# Nanobody mutations against oxalate decarboxylase OxdD from Bacillota

Target: MKTERVENMCGGEGHVIIKHILGETELNGKCGLYAEVTLEPGCTLGYHEHHGESETYYILSGEGMYDDNGNSRAVKAGDVTYTPDNCGHGLLNTGLEDLVFMALIIKE

Starting nanobody, numbered sequentially along the chain: QVQLVESGGGLVQAGGTLKLSCAASGSISDLVYMAWYRQAPGKQRELVASIIDSGSTNYADSVKGRFTISKDNAENTLYLRMNSLKPEDTAVYYCKAYLFLLRRFRSYWGQGTQVTVSS

Backbone model:
Amino acid sequence: MKTERVENMCGGEGHVIIKHILGETELNGKCGLYAEVTLEPGCTLGYHEHHGESETYYILSGEGMYDDNGNSRAVKAGDVTYTPDNCGHGLLNTGLEDLVFMALIIKE
Amino acid sequence: QVQLVESGGGLVQAGGTLKLSCAASGSISDLVYMAWYRQAPGKQRELVASIIDSGSTNYADSVKGRFTISKDNAENTLYLRMNSLKPEDTAVYYCKAYLFLLRRFRSYWGQGTQVTVSS
Repeated sequence: MKTERVENMCGGEGHVIIKHILGETELNGKCGLYAEVTLEPGCTLGYHEHHGESETYYILSGEGMYDDNGNSRAVKAGDVTYTPDNCGHGLLNTGLEDLVFMALIIKE
Repeated sequence: QVQLVESGGGLVQAGGTLKLSCAASGSISDLVYMAWYRQAPGKQRELVASIIDSGSTNYADSVKGRFTISKDNAENTLYLRMNSLKPEDTAVYYCKAYLFLLRRFRSYWGQGTQVTVSS
């Protein structure tokens, strides 16, 4: 598994840690990403839009505030988010522990 | 434009109490997250306590039971009541806010207020 640290991802504050579960071969052009993502307290994954694809987050632990295509809502462990094609989203860790979630991008 | 102004810092003896205030002004509809951070010299800035619009709060283990975060929605002011202060609480304390403004989370920081706890 390959781990990345991305600073100010999508214009967010702080960094995002991305642990890739599948490599390019396994994704097979069908998915853009399958990864475990970590946001430390006070970090954000900046708002971004998806085009030609959708993205699902499955929250494993922690809590945060989620920008759901321009509407804010709370998320916590066990929650699932879904961003359809031509919509966007962002995520802020409002807790004192890491916010950890699975991210899956499915291509059209 | 949003501004955050901290006040209430100072010098206090160990075991003492201080109350920090952070007044938020400007276009402050839909405050979604406010927090206190602190930074001791040579250390990284650390989260002390946070509160979201629903009133849910979180605290660092090192301050649990001693510090209380609260907010006054009518005055858009965040408070940190610090009891039983210890020398290790000495730091510059910063107010941070996220607002959901123009359909996005936007963050703002105050200038900081010094807290010094003497033994």

All structures here are computer models, and binding effects are predicted from them rather than measured.

## Candidate 1: Tyr33Lys and Ser50Arg

The Tyr33Lys/Ser50Arg variant is compared with the starting design, and its predicted binding is far worse. Originally, Tyr33 in CDR1 packs against target Thr94, while Ser50 in CDR2 hydrogen-bonds to that residue's backbone. With long, positive side chains at both positions, no reliable pose emerges. This candidate cannot separate their effects.

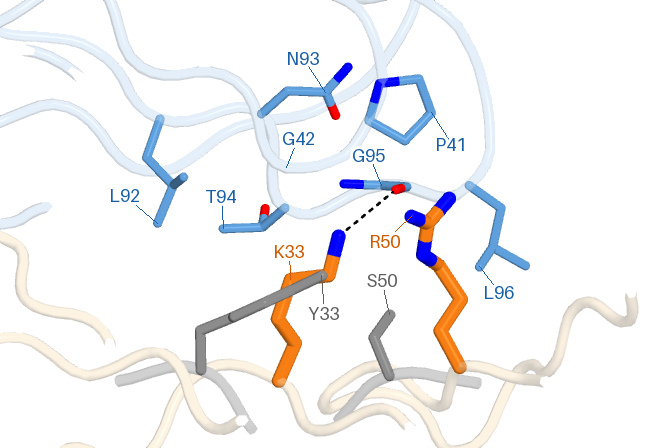
Tyr33Lys and Ser50Arg near target Leu92, Thr94 and Leu96, with old side chains gray, new ones orange and target residues blue. Dashes in these pictures mark polar contacts in a single prediction; the text counts only contacts that most of the models share.

## Candidate 2: Ser54Asp

Provided Ser54Asp is present, the binder's hold on the target is expected to loosen. Neither serine nor aspartate makes a lasting target contact at this CDR2 position, so the contacts leave the loss unexplained.

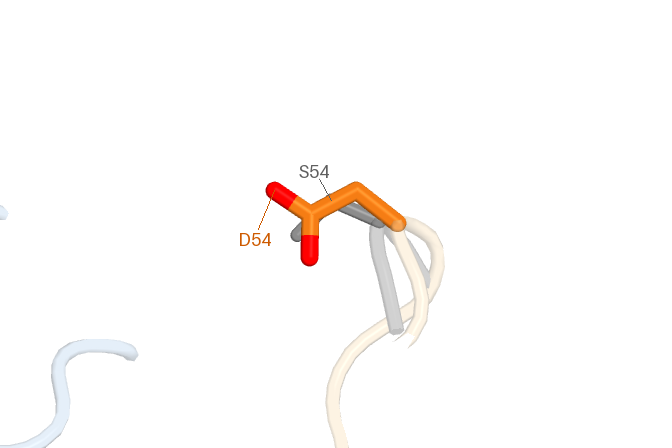
Ser54Asp, with the old binder laid onto the new pose and no target residue close enough to draw.

## Candidate 3: Phe100Pro

In the model, the Phe100Pro variant seems to bind much less strongly than the running best. Phe100 in CDR3 lies against target Asp67, Gly70, Asn71 and Ser72. Proline removes that broad surface and constrains the backbone, either of which could explain why the variant finds no convincing placement.

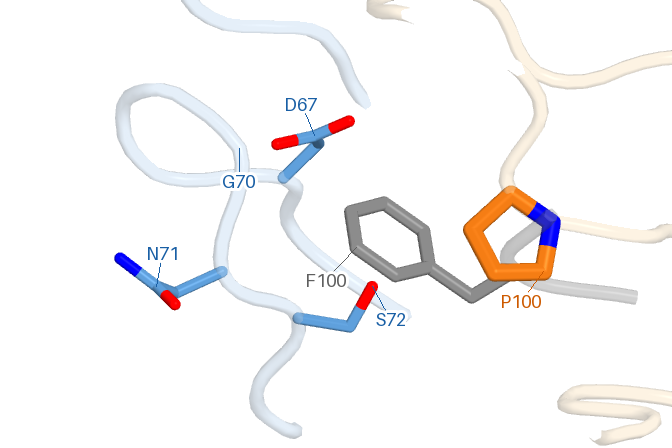
Phe100Pro beside target Asp67, Gly70, Asn71 and Ser72.

## Candidate 4: Tyr59Arg

With Tyr59Arg, the modelled complex stays about as strong as before. Both side chains at this CDR2 position only graze target Leu96, which probably leaves little to gain or lose. The mutation is not kept.

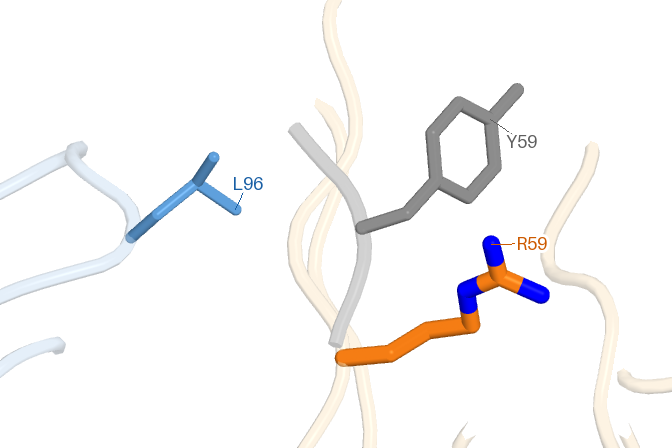
Tyr59Arg near target Leu96.

## Candidate 5: Phe100Ser

The binder bearing Phe100Ser is predicted to stick far worse than the running best. Small, polar serine presumably cannot replace the ring's packing on target Asp67 and Gly70 to Ser72, and the pose becomes uncertain. Serine lacks proline's rigidity, so lost packing is the simpler explanation for both results.

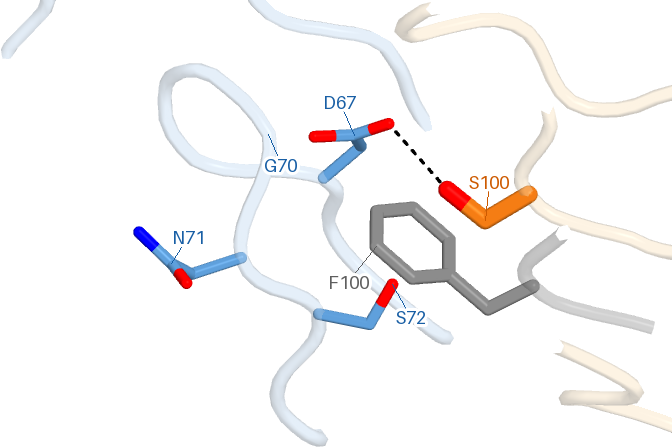
Phe100Ser beside target Asp67, Gly70, Asn71 and Ser72.

## Candidate 6: Ile52Val

With Ile52Val in place, predicted binding stays level. Valine packs against target Thr94 from CDR2 just as isoleucine does, suggesting that the extra carbon is dispensable. The running best retains Ile52.

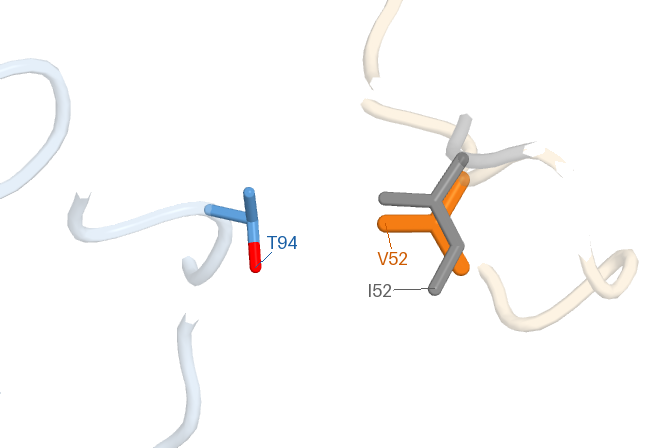
Ile52Val against target Thr94.

## Candidate 7: Lys96Tyr

The Lys96Tyr variant is weighed against the running best, and its computed binding is far worse. Lys96 in CDR3 forms a salt bridge with Glu13 on a target loop. Tyrosine is neutral and bulkier, and the variant has no dependable pose, probably through lost charge pairing, crowding or both.

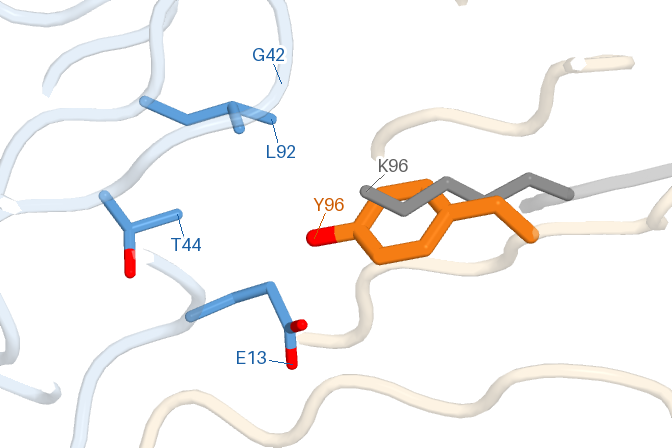
Lys96Tyr near target Glu13, Gly42, Thr44 and Leu92.

## Candidate 8: Ser50Arg

Given Ser50Arg alone, the binder's hold is expected to loosen sharply. Serine's short hydroxyl side chain bonds to the backbone of target Thr94, where arginine likely has too little room, and no trustworthy pose results. This mutation could account for candidate 1 by itself, leaving the effect of Tyr33Lys unknown.

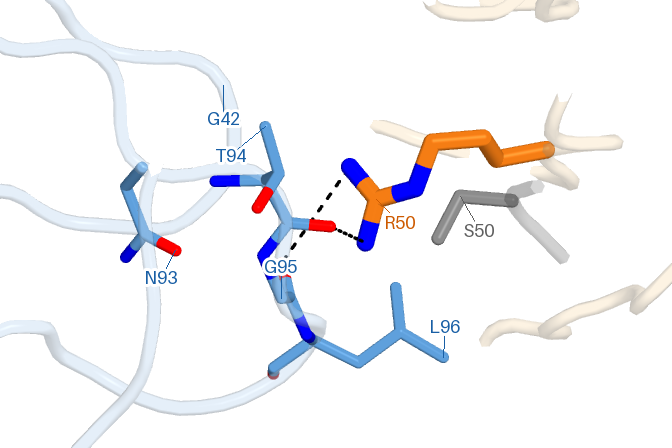
Ser50Arg near target Asn93, Thr94, Gly95 and Leu96.

## Candidate 9: Ile28Thr

The Ile28Thr variant seems, by prediction, to bind more strongly than the running best. Neither residue at this CDR1 position holds a steady target contact, so any benefit appears indirect. Elsewhere, binder Tyr33 gains packing on target Gly42, and binder Ile52 moves from target Thr94 to Gly95 and Leu96. Ile28Thr is carried forward.

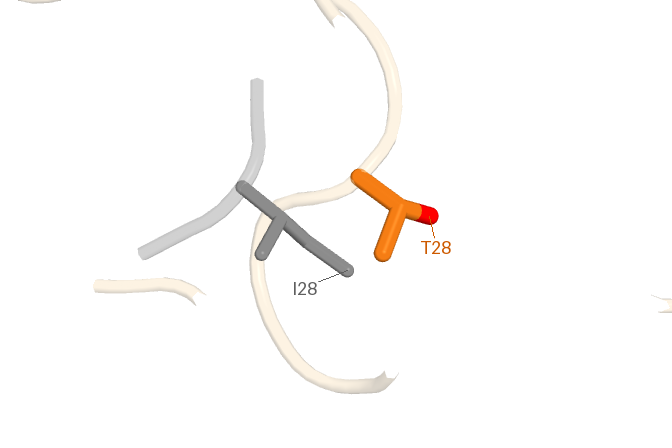
Ile28Thr, with no target residue close enough to draw.

## Candidate 10: Asn58Arg

Owing to Asn58Arg, the modelled complex strengthens. In the running best, Asn58 in CDR2 packs on target Leu96 and hydrogen-bonds to its backbone. Arginine preserves both interactions and adds a salt bridge to target Glu97, so its reach and positive charge probably supply the gain. It joins Thr28 in the running best.

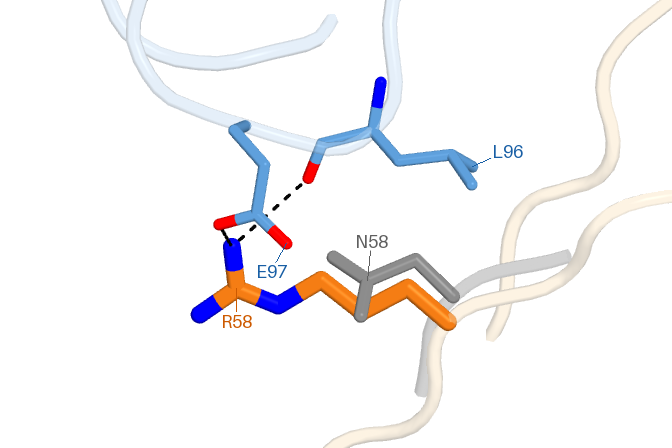
Asn58Arg beside target Leu96 and Glu97.

## Candidate 11: Arg103Tyr and Arg104Gln

The binder bearing Arg103Tyr and Arg104Gln, both in CDR3, is predicted to stick better than the running best. Arg103 hydrogen-bonds to the backbone of target Asn69 and packs on Gly70, whereas tyrosine lies against target Tyr47, Asn69 and Gly70. Arg104 packs on target Tyr47 and forms a salt bridge with Asp67, but glutamine only brushes them.

Elsewhere, binder Tyr33 trades target Gly42 for Leu92, binder Leu47 packs on target Leu96 in place of Ile52, and Ser50 regains its backbone bond to target Thr94. Aromatic packing may outweigh the lost polar interactions, though neither mutation is tested alone. Both are kept.

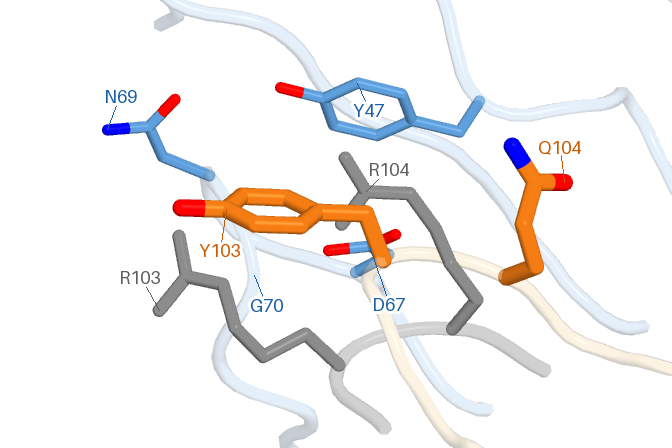
Arg103Tyr and Arg104Gln beside target Tyr47, Asp67, Asn69 and Gly70.

## Candidate 12: Tyr98Leu

With Tyr98Leu in place, predicted binding falls steeply. Tyr98 in CDR3 packs on target strand residues Gly42, Thr44 and Leu92, and hydrogen-bonds to Glu13 and the Gly42 backbone. Leucine has neither ring nor hydroxyl, which plausibly explains why no reliable pose remains.

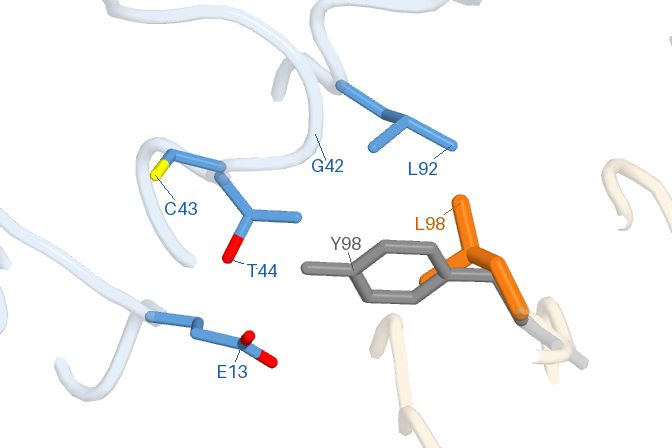
Tyr98Leu near target Glu13, Gly42, Thr44 and Leu92, with the variant laid onto the earlier design's pose.

## Candidate 13: Tyr33His and Phe100Leu

The Tyr33His/Phe100Leu variant is assessed against the running best, and its predicted binding is about equivalent. His33 keeps target Thr94 but loses Leu92. Leu100 keeps target Asp67, Asn71 and Ser72 but loses Gly70, suggesting that another sizeable hydrophobe can serve here.

Binder Gln104 gains packing on target Gly46 and hydrogen bonds to the Cys10 and Tyr47 backbones. These may offset losses elsewhere: Lys96 no longer bonds to target Gly42, and Tyr98 releases target Glu13 and Thr44. Neither mutation is retained.

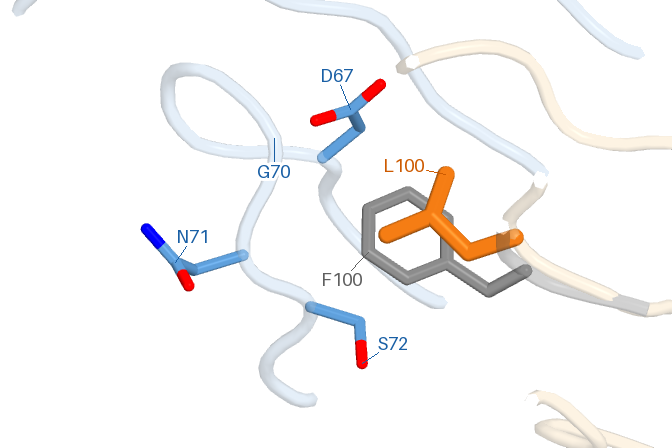
Phe100Leu beside target Asp67, Gly70, Asn71 and Ser72.

## Candidate 14: Asp53Ser

Provided Asp53Ser is present, the binder's modelled hold loosens. Asp53 in CDR2 only skims target Met65, and serine makes no persistent contact. So faint a touch does little to explain the decline, and the running best is unchanged.

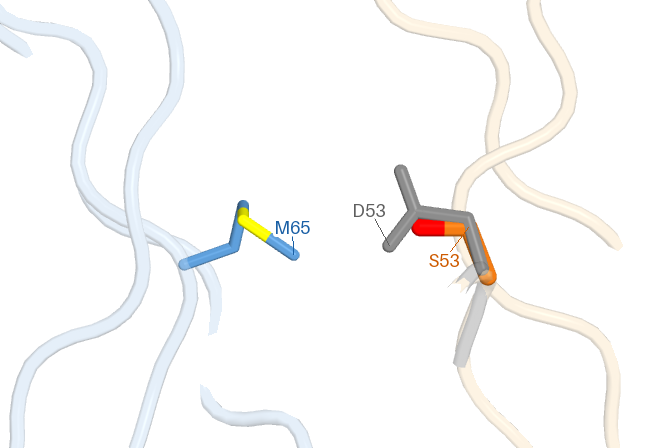
Asp53Ser near target Met65.

## Candidate 15: Ser107Glu

The Ser107Glu variant appears in the model to bind much less strongly than the running best. Ser107 in CDR3 hydrogen-bonds to target Glu13. Glutamate replaces that donor with a longer, negative side chain that likely repels Glu13, and the binder can no longer be placed with confidence.

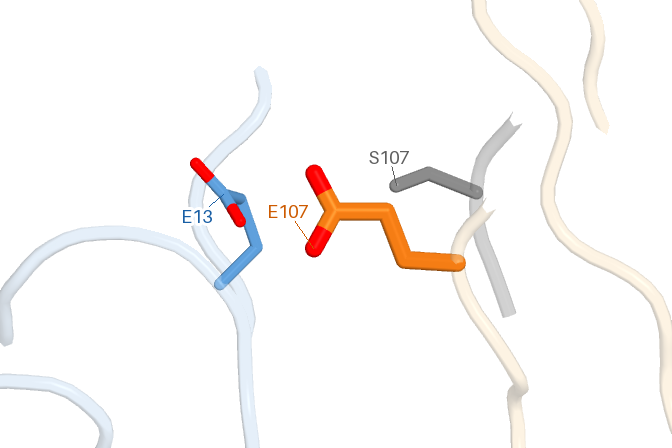
Ser107Glu near target Glu13.

## Candidate 16: Val32Tyr and Ile52Gln

Owing to Val32Tyr and Ile52Gln together, the predicted complex weakens greatly. Val32 in CDR1 makes only glancing contact with target Met65, and Ile52 packs on target Thr94. The variant has no dependable pose. Added bulk at 32 or polarity at 52 could be responsible, but the two cannot be separated.

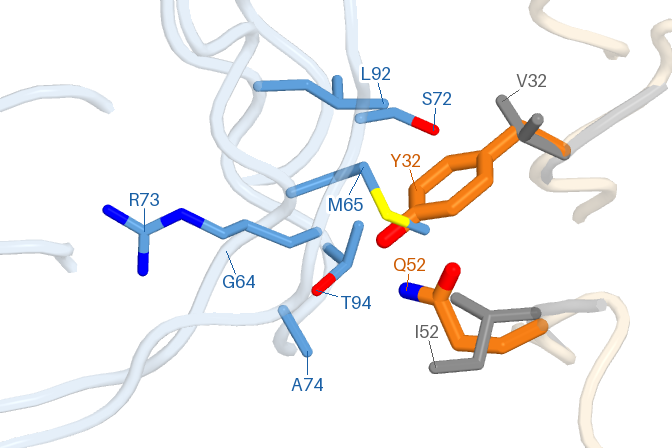
Val32Tyr and Ile52Gln near target Met65, Ser72, Leu92 and Thr94, with the variant laid onto the earlier design's pose.

## Candidate 17: Phe100Tyr

The binder bearing Phe100Tyr is expected to stick far worse than the running best. Only a hydroxyl is added to the ring that packs on target Asp67 and Gly70 to Ser72, yet no convincing pose survives. Together with the proline, serine and leucine results, this suggests a spot that needs hydrophobic bulk but cannot accommodate a longer, polar tip.

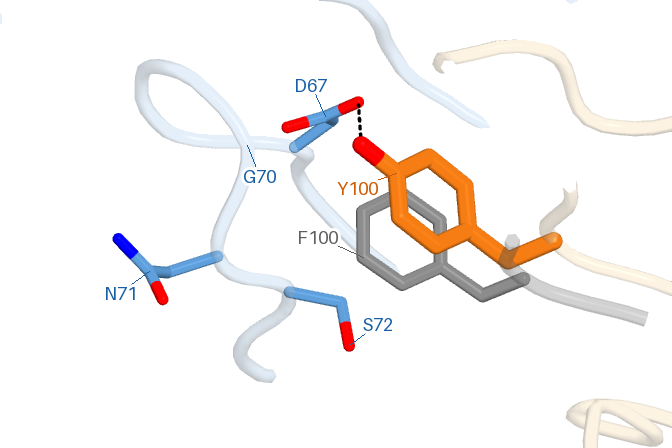
Phe100Tyr beside target Asp67, Gly70, Asn71 and Ser72.

## Candidate 18: Ile52Leu and Tyr98Phe

With Ile52Leu and Tyr98Phe in place, computed binding falls sharply. Leu52 still packs on target Thr94. Phe98 packs on target Glu13, Gly42, Thr44 and Leu92 but loses tyrosine's hydrogen bonds. Elsewhere, binder Tyr33 loses target Leu92, Ser50 loses its bond to target Thr94, and Phe105 trades target Leu91 for Tyr66.

The missing hydroxyl is a plausible cause. However, candidate 13 tolerates losing the Tyr98 bond to Glu13, and Ile52Leu may contribute. Neither mutation is kept.

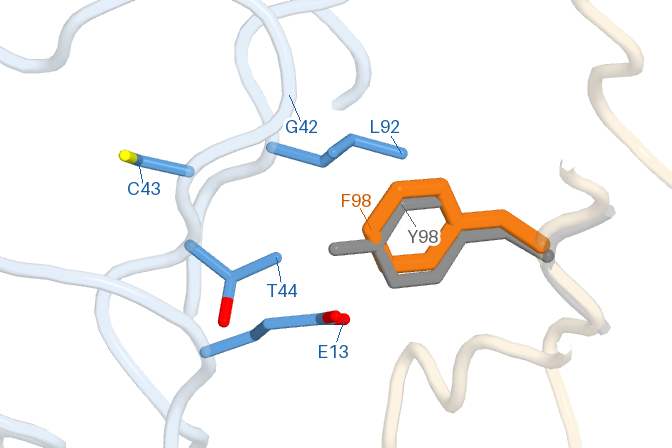
Tyr98Phe near target Glu13, Gly42, Thr44 and Leu92.

## The overall best

Candidate 11 is the overall best, carrying Ile28Thr, Asn58Arg, Arg103Tyr and Arg104Gln. Its predicted binding is far better than the starting design's, and its interface is modelled with confidence. In this final model, Arg58 forms its salt bridge with target Glu63 rather than Glu97, so its acidic partner is uncertain.

Final nanobody: QVQLVESGGGLVQAGGTLKLSCAASGSTSDLVYMAWYRQAPGKQRELVASIIDSGSTRYADSVKGRFTISKDNAENTLYLRMNSLKPEDTAVYYCKAYLFLLYQFRSYWGQGTQVTVSS

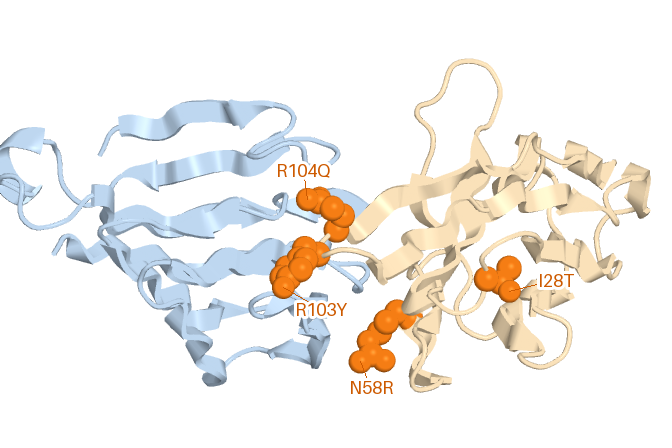
The whole final complex, with the target pale blue, the binder pale orange and side chains that differ from the start as orange spheres.

## What this target wants from a binder

Around target Glu13, the predictions favor a positive charge and hydrogen-bond donors from CDR3: Lys96, Tyr98 and Ser107. Tyr98 also lays its ring across target Gly42, Thr44 and Leu92. Avoid tyrosine at binder position 96, leucine at 98 and glutamate at 107, and treat phenylalanine at 98 with caution.

Along target Asp67 to Ser72, they favor a sizeable hydrophobe at binder position 100. Phenylalanine fits and leucine is tolerated alongside Tyr33His, whereas proline, serine and tyrosine fare badly. Tyr103, introduced with Gln104, extends the packing to target Tyr47. Phe105 covers target Met65, Asp67, Leu91 and Leu92, though it is never varied.

At the target's Thr94 to Leu96 loop, the models favor small Ser50 rather than arginine, with packing from Tyr33, framework Leu47 and isoleucine or valine at 52. A long, positive side chain at binder position 58 can reach the nearby glutamates. Away from the main contacts, the predictions prefer Thr28, Asp53 and Ser54 in the binder, for reasons the contacts do not settle.